The target is an archaeal ArnR1-like winged helix-turn-helix domain-containing protein.

Target sequence: MELLKAIGFIKRGKNRKEIFMNLDKPMMPSELVMKIYKSNSNTYFNLVSRALSELKDKKLVEVVNPEERTGRIYRRTKEGEKVAKELK

Starting nanobody, numbered sequentially: QLQLVETGGGLVKPGGSLRLSCVVSGFSVSRYFMAWVRQAPGKELEWVSSIFQLTDWIYYEDSVKGRFTISTDNAKNTLYLQMSSLKPEDTAVYYCARIDDGDKIKVYWGQGTQVTVSS

Folding the sequences together gives this model.
């Protein structure tokens, strides 16, 4: 994905930039929910999980442990790290 | 079968200390996102602290930071909460919890242990 298109994609999503930038190390969705929203609710979980899925589809994040069903850990890809540097 | 059993609650004076323990069976505490959650009477659940060893995650709610320490003993399959400088507002039932992220959040709860901080 071209760098400027990736930046635009992240900026267009309602909470996408905040979720992307807070994924600064490997994390579960629930860790991101707690980090950003200080809460553990299905509303925030769904919001975070949707954003992670969209970022994964664009290859900006990846699942570290894809065989796991109940504790998937996400991290930014090599491409995602380049985008994150530009968005600082 | 999964079990989380909290112990170590009790009555303590302000400024005192308690150590809560959660003995876990049916899964390894080292492999899952674990948390301490509390509920004061008539109040909502409050996420006090959490640990996820696989990602080196440790988190504290602002009001307990510097006073509480979360830890594990993997050999004993036990989660701890060391509480120091206790205040009346720390009075609550404290729950040990495991949080799974699947299609939705699933939380496995212990029975809770009462902590009462009173002068």
């Amino acid at each position: 994905m071209e760098l400027l298109k990736a930046i635009g994609f992240i900026k267009r999503g309602k909470n996408r930039k905040e979720i992307f930038m807070n994924l600064d190390k490997p994390m579960m969705p629930s860790e991101l929910v707690m980090k950003i929203y200080k809460s553990n609710s299905n509303t925030y979980f769904n919001l975070v999980s949707r954003a992670l899925s969209e970022l994964k589809d664009k290859k900006l994040v990846e699942v570290v442990n894809p065989e796991e069903r109940t504790g998937r850990i996400y991290r930014r890809t090599k491409e995602g790290e380049k985008v994150a540097k530009e968005l600082k | 079968q999964l079990q989380l059993v909290e112990t170590g609650g009790g009555l303590v004076k302000p400024g005192g200390s308690l150590r809560l323990s959660c003995v876990v069976s049916g899964f390894s505490v080292s492999r899952y996102f674990m948390a301490w959650v509390r509920q004061a009477p008539g109040k909502e659940l409050e996420w006090v602290s959490s640990i996820f060893q696989l990602t080196d995650w440790i988190y504290y709610e602002d009001s307990v930071k510097g006073r509480f320490t979360i830890s594990t003993d993997n050999a004993k399959n036990t989660l701890y909460l060391q509480m120091s400088s206790l205040k009346p507002e720390d009075t609550a039932v404290y729950y040990c919890a495991r949080i799974d992220d699947g299609d939705k959040i699933k939380v496995y709860w212990g029975q809770g242990t009462q902590v009462t901080v009173s002068s």

Every structure here, and every gain, loss or tie in binding, is computed rather than measured.

The first mutant is F52Y. In the nanobody's CDR2 loop, Phe52 rests against the target's Met28, Glu31 and Ile73. Does binding go down after this change?

Prediction: Yes, it goes down. The mutant has no reliable pose, so the cause is uncertain, but this largely greasy patch may have little room for a hydroxyl.

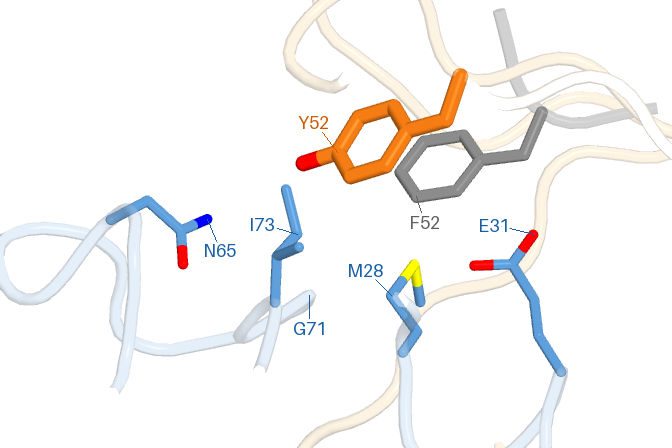
F52Y, with the old side chain in gray, the new one in orange, and target residues including Met28, Glu31 and Ile73 in blue. Dashes in these pictures mark polar contacts in a single prediction; a bond that most other predictions lack is treated as absent in the text.

D101L changes CDR3, where Asp101 hydrogen-bonds to the target's Ser30, touches Met28, Pro29 and Phe45, and pairs backbones with Thr70 and Gly71. Is it worth making?

Prediction: Probably not; binding is expected to fall. No convincing pose emerges. Leucine's side chain cannot hydrogen-bond, which likely costs the hold on Ser30.

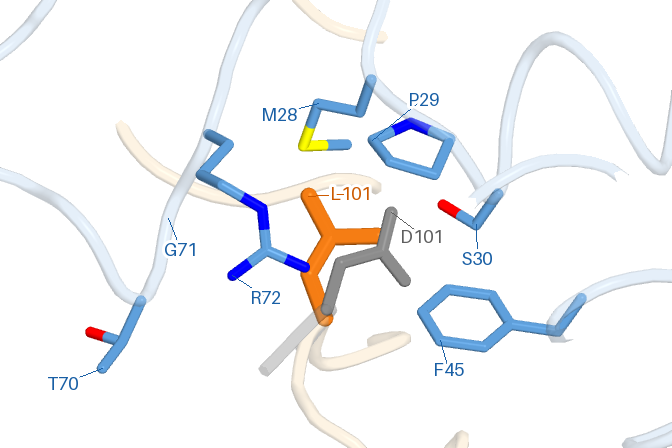
D101L among the target's Met28, Ser30, Phe45 and Thr70.

Next door in the binder, Gly102 only grazes the target's Phe45, Arg69 and Thr70. Is G102Y harmful or helpful to the complex?

Prediction: Very helpful, and this mutant becomes the parent. Tyr102 lies along the target loop from Arg69 to Arg72 and hydrogen-bonds to both arginines, while the binder's Asp103 gains a salt bridge to Arg72. A broad ring with a polar tip probably makes use of surface that glycine leaves bare.

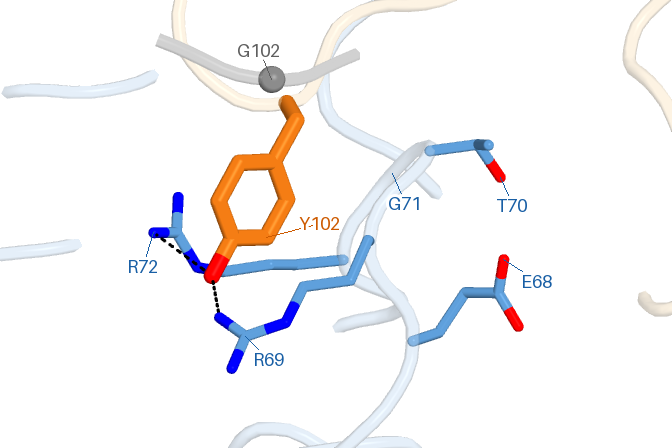
G102Y beside the target's Glu68 through Arg72.

W57R replaces a CDR2 tryptophan that covers the target's Met27, Glu31, Met34 and Lys35. Does binding drop?

Prediction: Yes, sharply. The mutant cannot be placed with confidence. Arginine might seem a match for Glu31, but it probably cannot replace a wide, flat ring against the methionines.

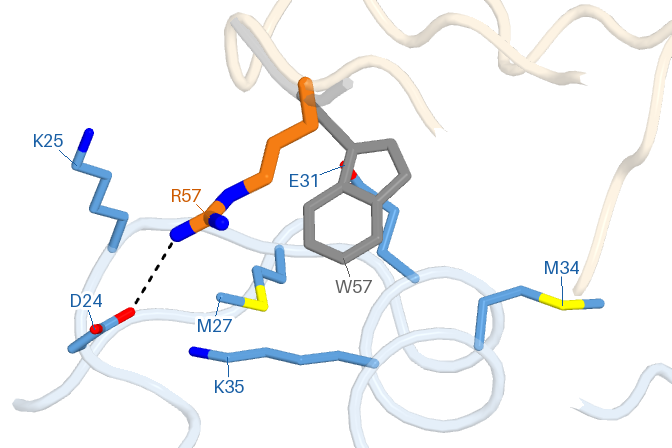
W57R with the target's Met27, Glu31, Met34 and Lys35.

F52I returns to the binder's Phe52, still nestled against the target's Met28, Glu31 and Ile73. Would it pay off?

Prediction: Probably not; a large loss of binding is expected. There is no trustworthy pose to inspect, but being hydrophobic seems insufficient here. With tyrosine also falling short, the site appears to prefer a plain aromatic ring.

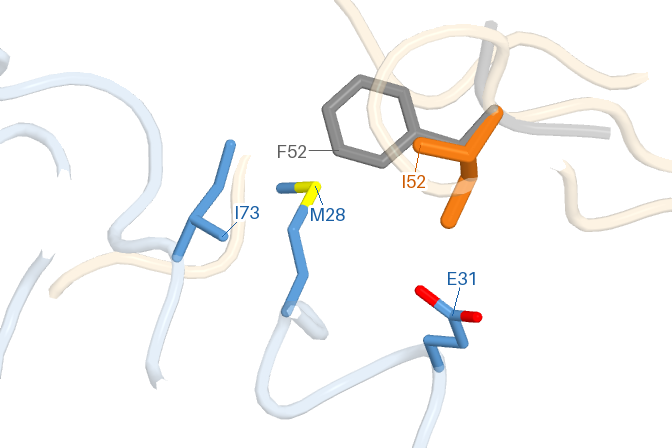
F52I next to the target's Met28, Glu31 and Ile73.

Lys104 in CDR3 brushes the target's Asn42 and Phe45. Does K104R hurt or help?

Prediction: Neither; it is roughly neutral, and the parent keeps lysine. Arg104 just skims Phe45. Trading positive side chains at the rim of the interface plausibly alters little.

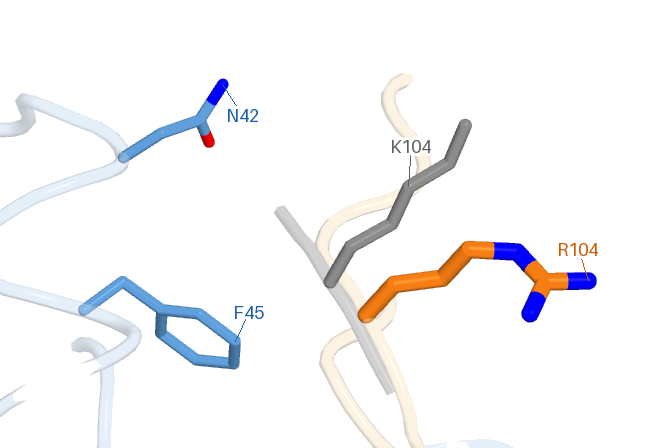
K104R near the target's Asn42 and Phe45.

L54I changes a CDR2 leucine that has no lasting contact with the target in the current parent. Does binding weaken?

Prediction: No, it strengthens, and L54I joins G102Y in the parent. Ile54 makes only glancing contact with the target's Ile73, and the salt bridge from binder Asp103 to target Arg72 disappears. These contacts do not explain the gain.

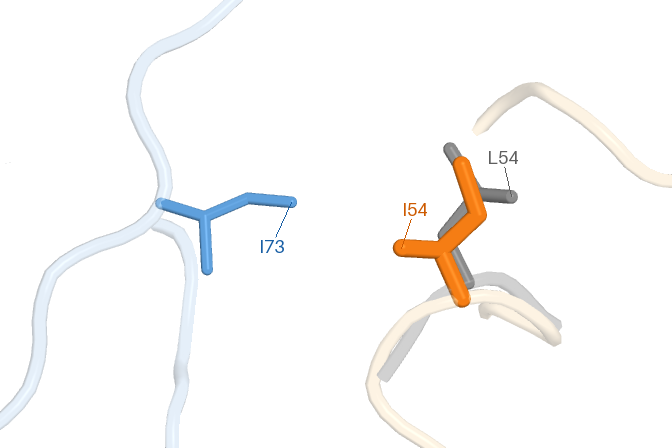
L54I beside the target's Ile73.

Consider Y102R, at the binder tyrosine that lines the target's Arg69 to Arg72 and hydrogen-bonds to both ends of that stretch. Is it worthwhile?

Prediction: Probably not; binding is expected to fall steeply. Arg102 still reaches the loop and hydrogen-bonds to the backbone of the target's Glu68, but it brings a positive charge close to Arg72. Repulsion and the missing ring likely outweigh that new bond.

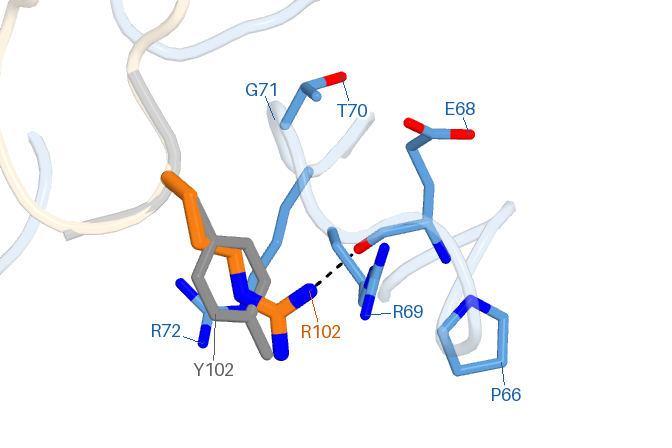
Y102R with the target's Glu68, Arg69, Thr70 and Arg72.

The binder's Trp57 spans the target's Met27, Glu31, Met34 and Lys35. Is W57Y good or bad for the complex?

Prediction: Bad, by a wide margin. Tyr57 keeps Met27 and Glu31 and picks up the target's Lys25, but lets go of Met34 and Lys35. A single ring seems too small to bridge the whole patch.

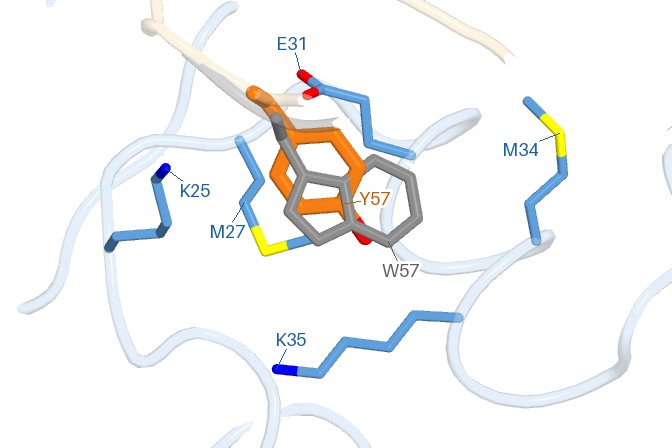
W57Y among the target's Lys25, Met27, Glu31, Met34 and Lys35.

W57H puts histidine in place of that same tryptophan, over the same target patch. Does binding go down?

Prediction: Yes, though less than with arginine or tyrosine. His57 touches the target's Lys25, Met27 and Glu31 but misses Met34 and Lys35. Its neighbors rearrange too: binder Thr55 and Asp56 lose their backbone hydrogen bonds to Lys25, and binder Tyr59 moves from Met34 to Glu31 and Lys35. A hydrogen bond from His57 to Glu31 and a new salt bridge from binder Asp62 to target Lys38 may soften the loss of the larger ring.

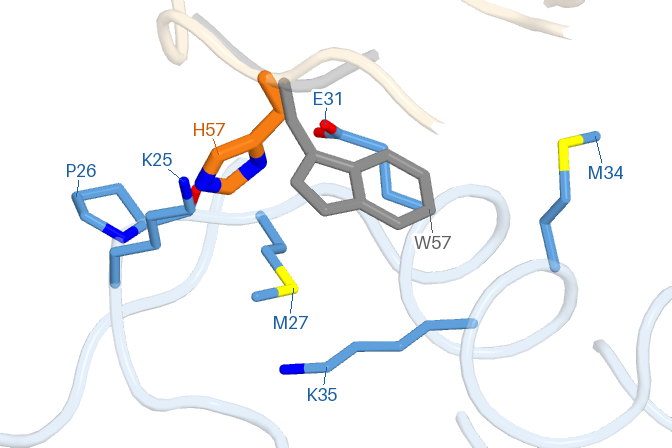
W57H alongside the target's Lys25, Met27, Glu31, Met34 and Lys35.

Asp100 in CDR3 leans on the target's Thr70. Is D100L worth a try?

Prediction: Probably not; much weaker binding is expected. Leu100 still meets Thr70, and binder Tyr59 even gains contact with target Lys38, so the contacts offer no clear cause. Perhaps the acidic group supports the shape of CDR3 or complements the arginine-bearing target loop.

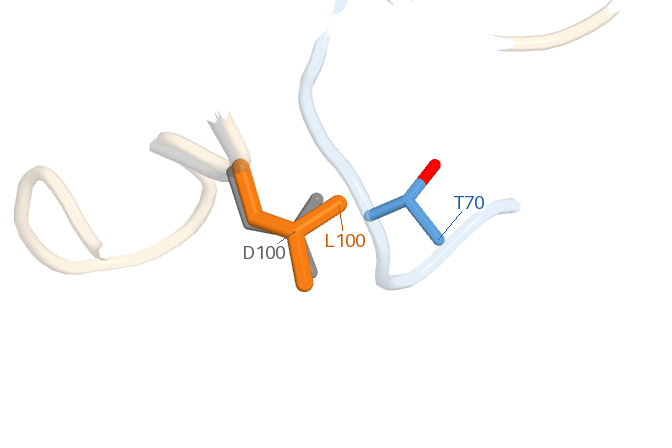
D100L beside the target's Thr70.

D100E lengthens that same binder aspartate, which sits against the target's Thr70. Is it harmful or helpful?

Prediction: Neither; binding stays about level, and the parent keeps aspartate. Glu100 also touches Thr70. Set beside the leucine result, this suggests that charge or polarity matters more here than exact length.

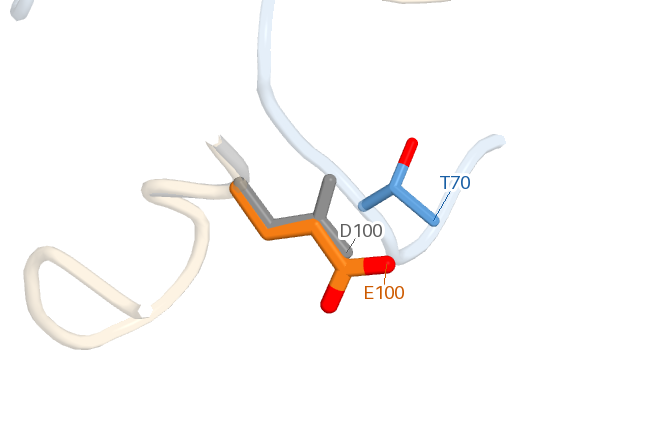
D100E with the target's Thr70.

Y59I changes the CDR2 tyrosine that rests on the target's Met34. Does binding decline?

Prediction: Yes, greatly. Ile59 finds no stable contact, and binder Thr55 no longer packs against target Glu31. The shorter, branched side chain probably cannot reach the methionine.

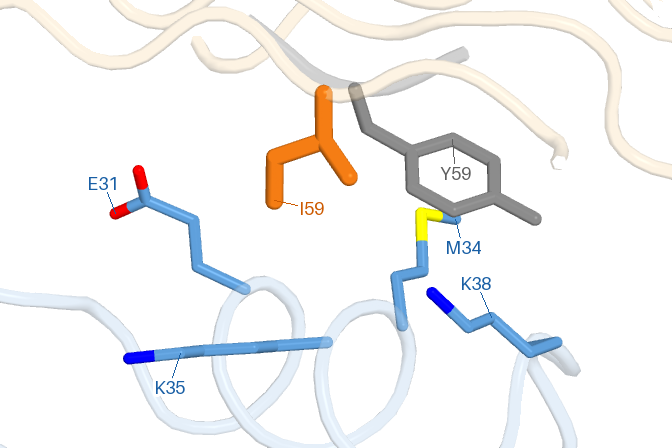
Y59I near the target's Glu31, Met34, Lys35 and Lys38.

Ile105 in CDR3 tucks against the target's Asn40, Ser41, Asn42 and Phe45, with its backbone hydrogen-bonded to Asn42. Is I105T a change worth making?

Prediction: Probably not; a large fall in binding is expected. Thr105 keeps the backbone bond but none of the packing, and binder Thr55 again loses its packing on target Glu31. Threonine is likely too small and polar to fill the space beside Phe45.

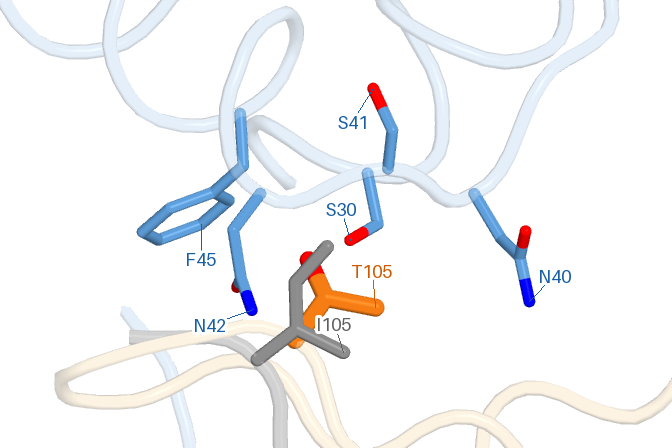
I105T among the target's Asn40, Ser41, Asn42 and Phe45.

Arg98, at the base of CDR3, has only a light touch on the target's Thr70. Does R98T help or harm the complex?

Prediction: It harms it severely. Thr98 has no persistent contact. Although binder Ile99 gains a touch on target Ser30, the binder's Asp100, Asp101 and Tyr102 all lose interactions with Thr70. The arginine may therefore brace CDR3 so that its neighbors can engage.

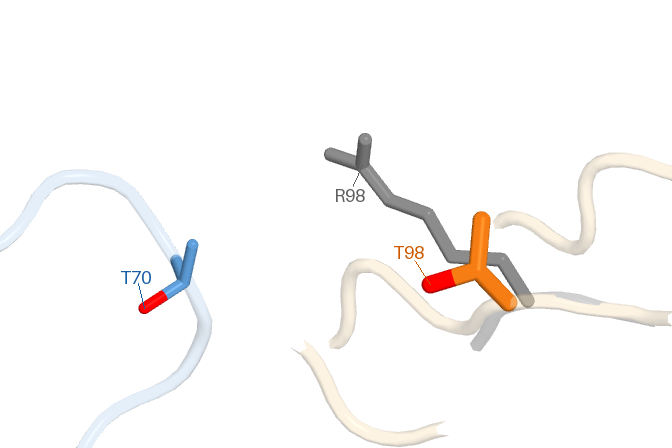
R98T and the target's Thr70.

D101Y replaces the binder aspartate that hydrogen-bonds to the target's Ser30, pairs backbones with Thr70, and touches Met28 and Phe45. Does binding go down?

Prediction: Yes, a long way. Tyr101 sits against the target's Phe45, Asn46 and Ser49, hydrogen-bonding to Asn46 instead of Ser30. Over in CDR2, Phe52 loses the target's Ile73, and Thr55 loses the target's Lys25 and Pro26. As with leucine, giving up the small hydrogen-bond acceptor seems costly, and the bulky ring may also push the binder out of position.

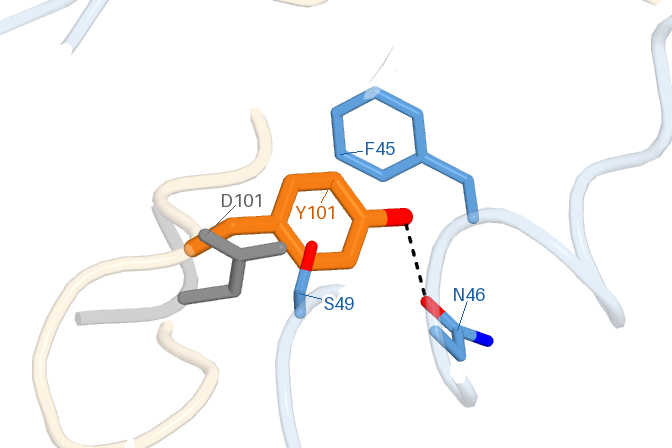
D101Y, with the old binder laid onto the new pose, beside the target's Phe45, Asn46 and Ser49.

The best design of the series carries G102Y and L54I. It is predicted to bind far better than the starting nanobody, and its interface is modelled with confidence.

Final sequence: QLQLVETGGGLVKPGGSLRLSCVVSGFSVSRYFMAWVRQAPGKELEWVSSIFQITDWIYYEDSVKGRFTISTDNAKNTLYLQMSSLKPEDTAVYYCARIDDYDKIKVYWGQGTQVTVSS

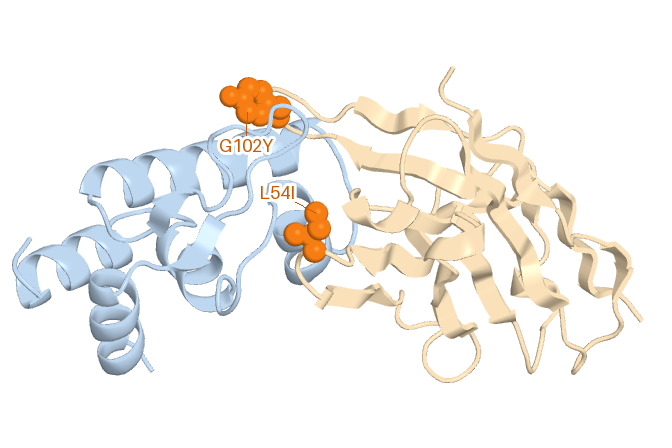
The whole final complex, with the target in pale blue, the binder in pale orange, and the changed side chains, Ile54 and Tyr102, as orange spheres.

So what does this target want from a binder? The predictions favor aromatic CDR2 side chains over its methionine-rich surface: Phe52 on the target's Met28 and Ile73, Trp57 spanning its Met27 and Met34, and Tyr59 on its Met34. Isoleucine is preferred to leucine at binder position 54, for reasons that remain unclear.

In CDR3, they favor a compact Asp101 to hydrogen-bond with the target's Ser30, Tyr102 to line its Arg69 to Arg72 loop, and a hydrophobic Ile105 beside its Phe45. Binder position 100 accepts either acidic residue, position 104 takes lysine or arginine, and Arg98 is worth keeping despite its slight direct contact.

The predictions argue against replacing the CDR2 rings, even with similar ones, trading the acids at binder positions 100 and 101 for greasy or bulky groups, shrinking the binder's Ile105 to a polar residue, or setting a positive charge next to the target's Arg72.